User: The target is an adhesin from Gammaproteobacteria.

Target sequence: MRMIFTFIFLLPALALADTTTYLCNYGSYSDQEGNHKVKNKFELNFIVDKDTSKSYLLGNNGSSEVKLFESSDQLAFIEITATGNLMTTAIDSKFNSVHSRNSIMFGEMLPSQYYGKCEVK

Starting antibody Fv, numbered sequentially along each chain: VH: EVQLVESGGGLVQPGGSLRLSCAASGFTFDGYVMHWVRQAPGKGLEWVASIYPDSSPTSYADSVKGRFTISADTSKNTAYLQMNSLRAEDTAVYYCARSYAEGVASPGDTYNAFDYWGQGTLVTVSS VL: DIQMTQSPSSLSASVGDRVTITCRASQSIDKALAWYQQKPGKAPKLLIYSASRLYSGVPSRFSGSRSGTDFTLTISSLQPEDFATYYCQQYLSSLYTFGQGTKVEIK

Computed backbone of the complex, before any changes:
């Protein structure tokens, strides 16, 4: 975000220039039973706060602090749930996204991987 | 072992108030959504309210919205239902139940069935 | 909000019978449907989640299926301990709704 992000902090939006939001929507997923279409909206809202160097995920069930790992070509967000499950989200330079869930519930391994796209707000 | 123990039920007059408690043990409390479900005598199950861990989004059935408040204290592993402006039709056994909270984002609530229920506490609203 | 219409409201059956209970959602809930069993004076117990997945410890004579917004609980060979009231429940959204219940009685 070079020349494009410079314009954001030049105006009364200084508070907005201190955060970047990635809004991701997922239209399909795969699990142990194969590939499926997402039938109900699945949306993830990642907020990167530059002032605190912290990142947050806002989802349909609440919010949590997440870890951000950046490289030149991608972002990765990691949520560790209260029960110790890992949820990961990758966003590439074209804003394609993969959200992976390694869940253990009811004594079962319930993995899934969601595919979608993000937009910067 | 998982336990959910409701308390605080009793007899109350119409317009009165009660606070129900659901004490939880044997599991990671803030990994679960807590629910209140009621059952009037001889009737079916009616969901009342839910509270999500940590971010505390709440939801209420239309029949109780504005009168009941669900809350939780994660330091005490306890969920609460504050019931105000009670009516005769609020007479029921009140159950607490849990469902698994699969992080702050769940792609369709596929695994959010209520897998454990308390024994219930009776609330009677009568003159 | 999502309405769950359960039928029948009661049925009489004999031990060994195949019992079928249905539940219809007023709109798509995907597979976010549970079935519960409740005996008199006791809390409900989870039988089926995700429309068709058997909860741990539940006998294999219980099964669930989905066709669109129509959901079915089947007991392949009714046992004496299966006489109870059965509820379906949608959990797609944070506004959970139950069917009205089906009482299964001895014929």
């Amino acid at each position: 975000m070079r020349m494009i992000f410079t314009f954001i902090f030049l105006l009364p939006a200084l508070a907005l220039a201190d955060t970047t939001t990635y809004l991701c929507n997922y239209g399909s997923y795969s699990d142990q039973e194969g590939n499926h279409k997402v039938k109900n909206k699945f949306e993830l809202n990642f907020i990167v706060d530059k002032d605190t160097s912290k990142s947050y995920l806002l989802g349909n069930n609440g919010s949590s602090e997440v870890k951000l790992f950046e490289s030149s070509d991608q972002l990765a967000f990691i949520e560790i749930t209260a029960t110790g499950n890992l949820m990961t989200t990758a966003i590439d330079s074209k804003f394609n996204s993969v959200h992976s869930r390694n869940s253990i519930m009811f004594g079962e391994m319930l993995p899934s991987q969601y595919y979608g796209k993000c937009e910067v707000k | 072992e998982v336990q959910l123990v409701e308390s605080g039920g009793g007899l109350v007059q119409p317009g009165g108030s009660l606070r129900l408690s659901c004490a939880a043990s044997g599991f990671t409390f803030d990994g679960y959504v807590m629910h209140w479900v009621r059952q009037a005598p001889g009737k079916g199950l009616e969901w009342v309210a839910s509270i999500y861990p940590d971010s505390s989004p709440t939801s209420y059935a239309d029949s109780v919205k504005g009168r009941f408040t669900i809350s939780a204290d994660t330091s005490k592993n306890t969920a609460y239902l504050q019931m105000n402006s009670l009516r005769a039709e609020d007479t029921a056994v009140y159950y607490c139940a849990r469902s698994y909270a699969e992080g702050v984002a769940s792609p369709g609530d596929t695994y959010n069935a209520f897998d454990y229920w308390g024994q219930g506490t009776l609330v009677t609203v009568s003159s | 909000d999502i309405q769950m219409t359960q039928s029948p409201s009661s049925l009489s059956a004999s031990v060994g019978d195949r019992v079928t209970i249905t539940c219809r959602a007023s709109q798509s809930i995907d597979k976010a449907l549970a079935w519960y069993q409740q005996k008199p004076g006791k809390a409900p117990k989870l039988l089926i989640y995700s429309a068709s997945r058997l909860y741990s410890g539940v006998p294999s004579r219980f099964s669930g299926s989905r066709s669109g917004t129509d959901f079915t609980l089947t007991i392949s060979s009714l046992q004496p301990e299966d006489f109870a009231t059965y509820y379906c429940q949608q959990y797609l959204s944070s506004l959970y709704t139950f069917g009205q219940g089906t009482k299964v009685e001895i014929k």

Advisor: Every structure and effect described here is computed, and none has been confirmed by experiment.

User: What happens with tyrosine in place of light-chain Leu92?

Advisor: Predicted affinity is essentially unchanged. Leu92, in CDR-L3, rests against target Asn40, whereas tyrosine only grazes it. The starting design remains the parent, the best so far, on which each new candidate is built.

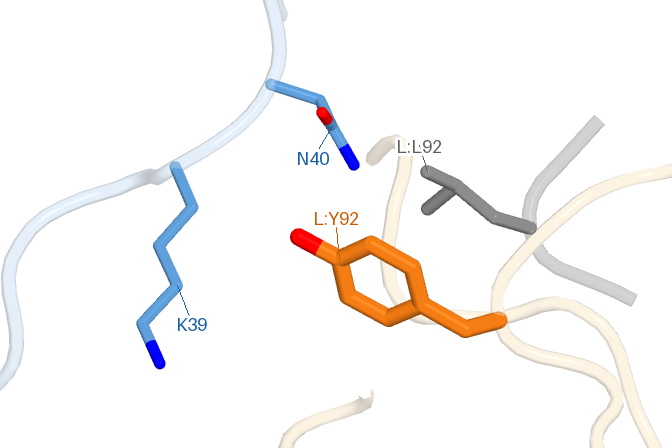
Tyrosine in place of light-chain Leu92 near target Lys39 and Asn40, with the old side chain gray, the new one orange and target residues blue. Here and below, any dashes link polar atoms that lie close in one sampled model; the description keeps to bonds found in a majority of the models.

User: What about leucine in place of both heavy-chain Tyr52 and Tyr100?

Advisor: The pair gives a predicted loss. In CDR-H2, position 52 gives up its hydrogen bond and most of its packing with target Asn61. In CDR-H3, Leu100 still meets target Met105 but cannot make tyrosine's hydrogen bonds to Thr83 and Asn85. Either substitution, or their combination, could be responsible.

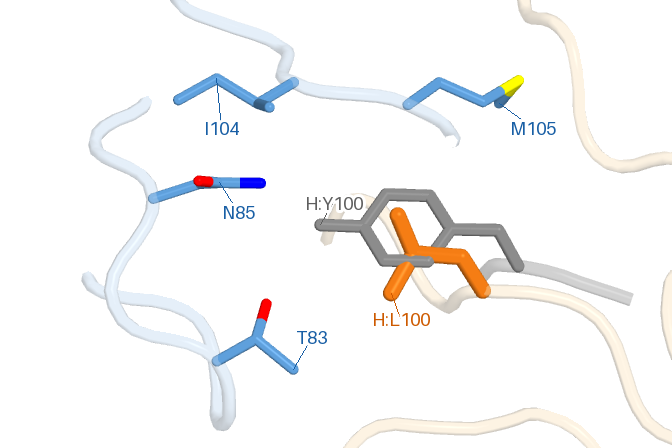
Leucine in place of heavy-chain Tyr100, with target Thr83, Asn85, Ile104 and Met105.

User: And phenylalanine in place of light-chain Leu92?

Advisor: The calculation shows no preference. The ring reaches target Lys39 as well as Asn40, while elsewhere heavy-chain Glu102 trades its salt bridge with target Arg101 for a hydrogen bond to Asn85. The parent stays.

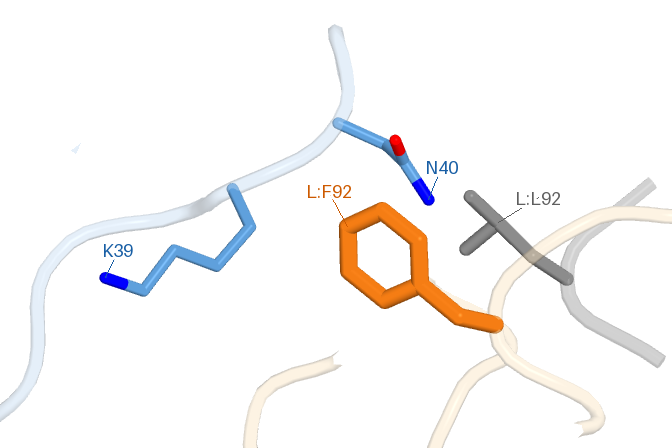
Phenylalanine in place of light-chain Leu92, beside target Lys39 and Asn40.

User: How does arginine in place of heavy-chain Tyr52 fare, with glutamate in place of heavy-chain Tyr111?

Advisor: Predicted affinity holds level. Arginine lies against target Asn61 without tyrosine's hydrogen bond, and position 111 in CDR-H3 has no stable target contact before or after. Neither is kept.

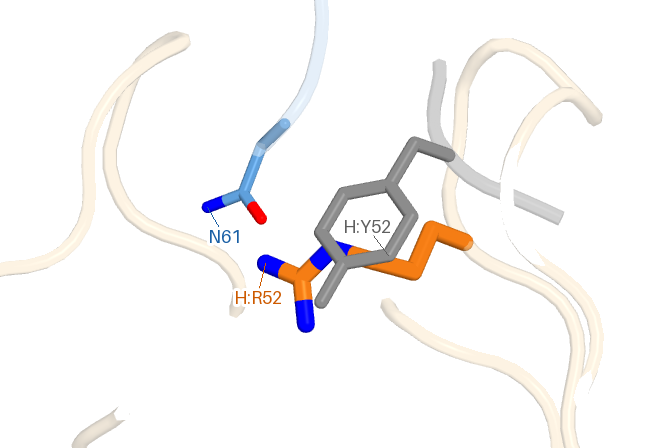
Arginine in place of heavy-chain Tyr52, with target Asn61.

User: What does glutamine in place of heavy-chain Pro57 do?

Advisor: It brings neither a predicted gain nor a loss. Both residues touch target Asn61, so this CDR-H2 contact apparently does not require proline's rigid ring.

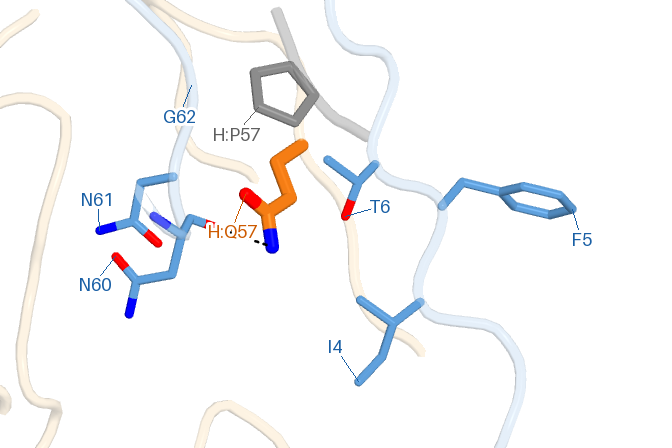
Glutamine in place of heavy-chain Pro57, near target Asn60, Asn61 and Gly62.

User: And glycine in place of heavy-chain Tyr52?

Advisor: Predicted affinity stays about the same. Removing the side chain removes its hydrogen bond and packing with target Asn61, but neighboring heavy-chain Pro53 now meets that residue and may compensate. The tyrosine looks dispensable, though the parent retains it.

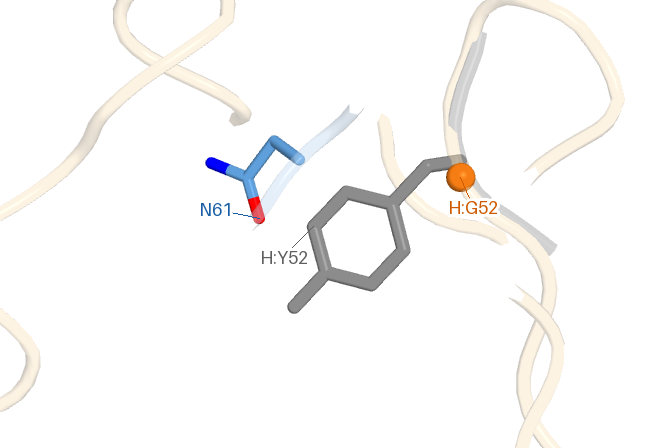
Glycine in place of heavy-chain Tyr52, with target Asn61.

User: What about methionine in place of heavy-chain Thr28, plus tryptophan in place of heavy-chain Glu102?

Advisor: Predicted affinity decreases, and the complex cannot be modelled with confidence. In the parent, Thr28 in CDR-H1 touches target Ala82, while Glu102 in CDR-H3 forms a salt bridge with Arg101, hydrogen-bonds to Ser103 and lies against Met87. A bulky, neutral tryptophan plausibly suits that polar site poorly, but methionine's share is unknown.

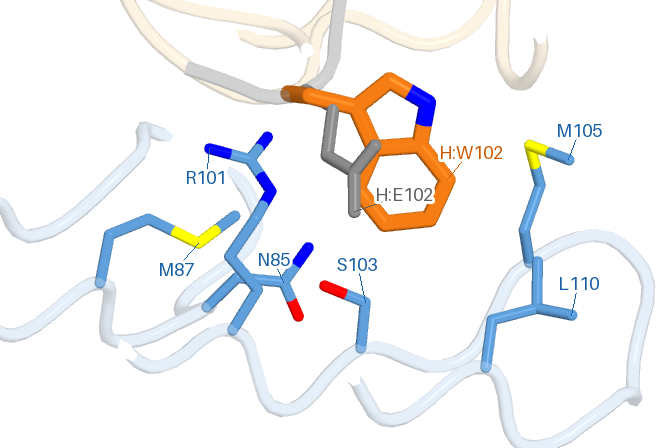
Tryptophan in place of heavy-chain Glu102, among target Asn85, Met87, Arg101 and Ser103.

User: How about valine in place of light-chain Leu92?

Advisor: The calculation is indifferent to it. The shorter side chain only brushes target Asn40. With tyrosine and phenylalanine also neutral, this position seems to contribute little.

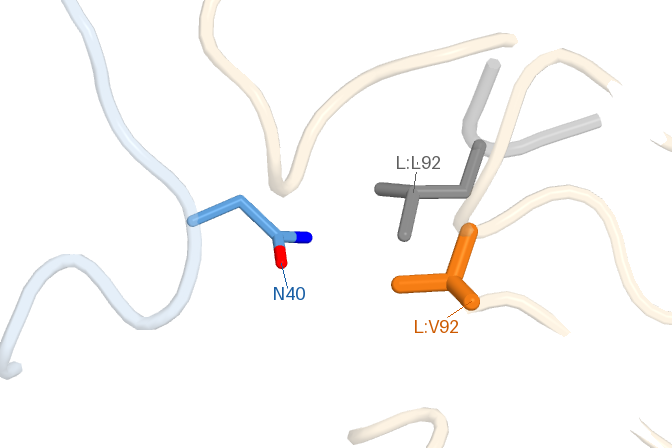
Valine in place of light-chain Leu92, beside target Asn40.

User: And asparagine in place of heavy-chain Tyr100?

Advisor: There is no appreciable predicted change. Asparagine keeps the contact with target Met105 and loses the hydrogen bonds to Thr83 and Asn85, while the heavy-chain Ala101 backbone gains one to target Asn61. Losing tyrosine's bonds is therefore unlikely to explain the double-leucine result by itself.

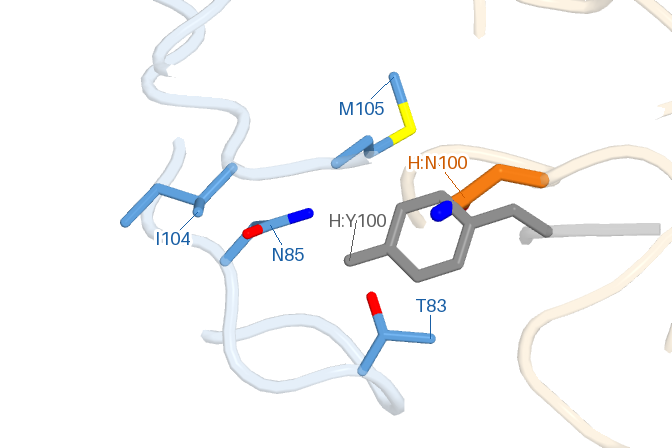
Asparagine in place of heavy-chain Tyr100, with target Thr83, Asn85, Ile104 and Met105.

User: What follows from arginine in place of heavy-chain Tyr52, together with lysine in place of light-chain Tyr49?

Advisor: A large predicted loss follows, with no reliable placement of the antibody. The parent's Tyr49, a framework residue, packs against target Phe106 and hydrogen-bonds to Glu108. Since Arg52 is tolerated in another pairing, suspicion falls on lysine, which lacks a flat ring to set against Phe106. It is not tested alone, however.

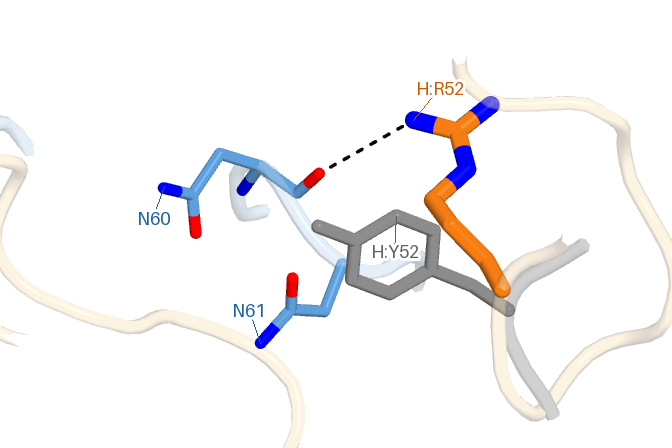
Arginine in place of heavy-chain Tyr52, near target Asn60 and Asn61.

User: What about serine in place of heavy-chain Ala105, with proline in place of heavy-chain Gly108?

Advisor: Predicted affinity increases, and this candidate becomes the parent. Both positions lie in CDR-H3. Ala105 offers only a backbone hydrogen bond to target Arg101. Serine keeps it, touches Leu44, adds a backbone bond to Glu79, and uses its hydroxyl to bond with both Glu79 and Arg101.

Gly108 has no stable contact, whereas proline sits against target Asn40 and Phe42 and may stiffen the loop. Heavy-chain Asp109 also gains a hydrogen bond to target Asn40. This comparison alone cannot divide the credit.

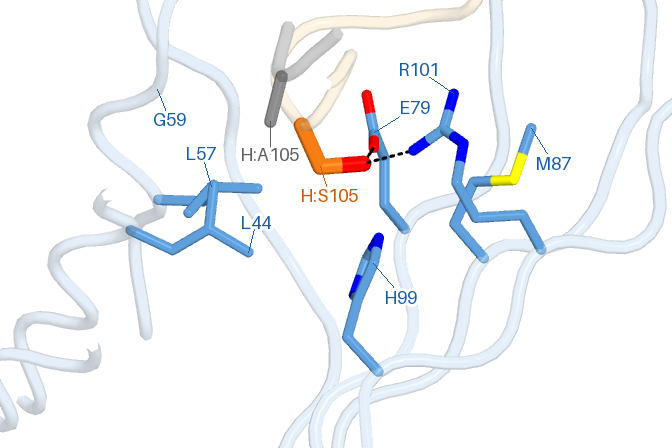
Serine in place of heavy-chain Ala105, among target Leu44, Leu57, Glu79 and Arg101.

User: From that parent, what about asparagine in place of heavy-chain Pro57 and alanine in place of heavy-chain Ser105?

Advisor: The calculation disfavors the pair. Asn57 exchanges proline's contact with target Asn61 for a hydrogen bond to the Asn60 backbone. Alanine still touches target Leu44, but of serine's hydrogen bonds only the backbone one to Arg101 survives, which is the likelier cost.

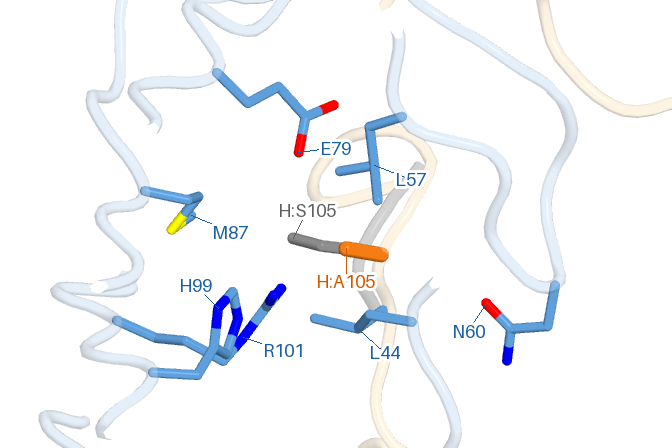
Alanine in place of heavy-chain Ser105, with target Leu44, Glu79 and Arg101.

User: And glutamine in place of heavy-chain Asp115?

Advisor: Predicted affinity hardly moves. Either side chain at this CDR-H3 position rests on target Phe106, so the charge seems unnecessary. Heavy-chain Tyr100 also shifts its contacts from target Thr83 to Phe106. The parent stands.

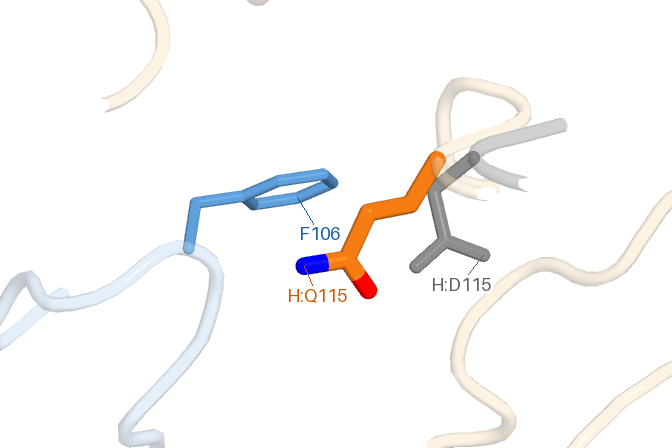
Glutamine in place of heavy-chain Asp115, against target Phe106.

User: What does alanine in place of heavy-chain Ser105 do by itself?

Advisor: It produces a predicted loss. The hydroxyl's bonds to target Glu79 and Arg101 disappear, as does the backbone bond to Glu79, while other contacts hold. This isolates serine's contribution, probably because a small group that both donates and accepts hydrogen bonds suits these oppositely charged residues.

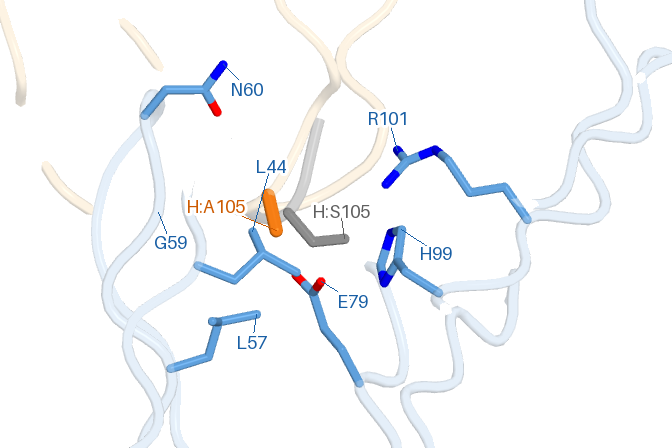
Alanine in place of heavy-chain Ser105, near target Leu44, Glu79, His99 and Arg101.

User: And threonine in place of heavy-chain Tyr52, alongside alanine in place of heavy-chain Ser105?

Advisor: Predicted affinity decreases. Threonine scarcely reaches target Asn61, alanine forfeits the same hydrogen bonds, and heavy-chain Glu102 loses its salt bridge with target Arg101. Alanine is disfavored even alone, so threonine need not be at fault.

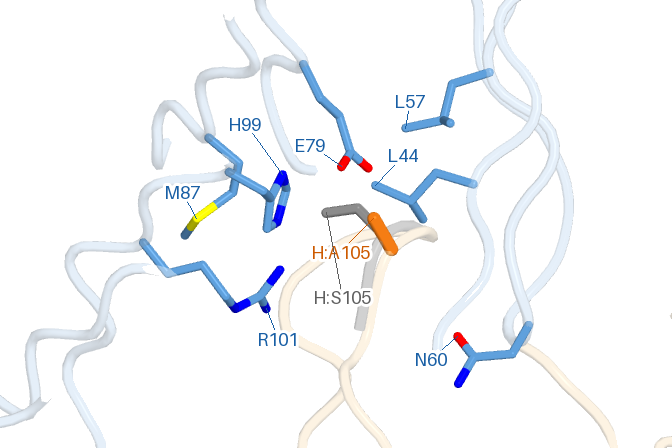
Alanine in place of heavy-chain Ser105, with target Glu79, Met87 and Arg101.

User: What happens with phenylalanine in place of heavy-chain Tyr32?

Advisor: The calculation favors it, making this the new parent. Tyr32, in CDR-H1, has no stable target contact, and phenylalanine only skims target Thr83. Heavy-chain Tyr100 leaves target Thr83 and Asn85 to pack against Phe106 and bond to its backbone, while heavy-chain Glu102 gains contact with target Met105.

Removing the hydroxyl may help CDR-H3 settle. Yet a similar Tyr100 shift accompanies the neutral Gln115 candidate, so the contacts do not fully explain the gain.

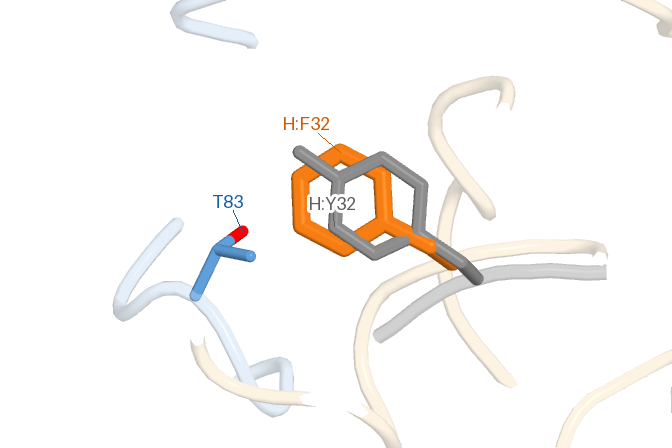
Phenylalanine in place of heavy-chain Tyr32, near target Thr83.

User: How about lysine in place of heavy-chain Tyr52, with glutamate in place of heavy-chain Asp115?

Advisor: The predicted result matches the parent's. Lysine swaps packing against target Asn61 for a hydrogen bond to the Asn60 backbone, and glutamate preserves the Phe106 contact. Neither is carried forward.

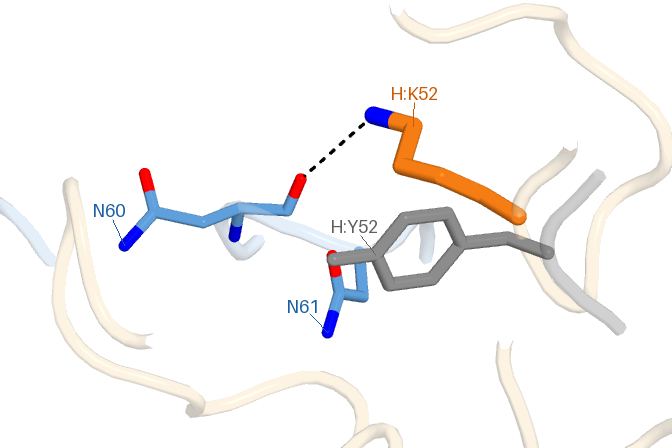
Lysine in place of heavy-chain Tyr52, with target Asn60 and Asn61.

User: Which design is best overall, and what does this target want from a binder?

Advisor: The best carries heavy-chain Phe32, Ser105 and Pro108. It shows a large predicted gain over the start and has a confidently modelled interface.

Its sequence is: VH: EVQLVESGGGLVQPGGSLRLSCAASGFTFDGFVMHWVRQAPGKGLEWVASIYPDSSPTSYADSVKGRFTISADTSKNTAYLQMNSLRAEDTAVYYCARSYAEGVSSPPDTYNAFDYWGQGTLVTVSS VL: DIQMTQSPSSLSASVGDRVTITCRASQSIDKALAWYQQKPGKAPKLLIYSASRLYSGVPSRFSGSRSGTDFTLTISSLQPEDFATYYCQQYLSSLYTFGQGTKVEIK

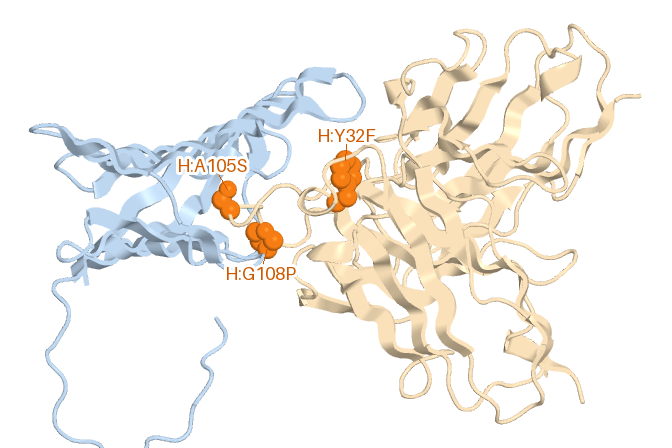
The final complex, target pale blue and binder pale orange, with side chains that differ from the start as orange spheres.

The predictions favor an interface centered on CDR-H3. The clearest preference is a small hydroxyl side chain at heavy-chain 105, linking target Glu79 and Arg101. Around it, heavy-chain Glu102 supplies an acid for target Arg101, Val104 packs against target Leu57 and bonds through its backbone to Asn60 and Asn61, and heavy-chain Pro107 and Pro108 cover target Phe42. These roles rest on modelled contacts, without individual tests.

A second patch surrounds target Phe106 with the aromatic rings of light-chain Tyr49 and Tyr55 and heavy-chain Tyr100, although the last tolerates asparagine. Light-chain Arg53 pairs with target Glu108. At heavy-chain 32, phenylalanine is favored over tyrosine.

Light-chain 92 and heavy-chain 52, 57 and 115 accept several side chains without predicted benefit. The calculation argues against alanine at heavy-chain 105 and, from paired substitutions only, against tryptophan at heavy-chain 102, lysine at light-chain 49, and leucine at both heavy-chain 52 and 100.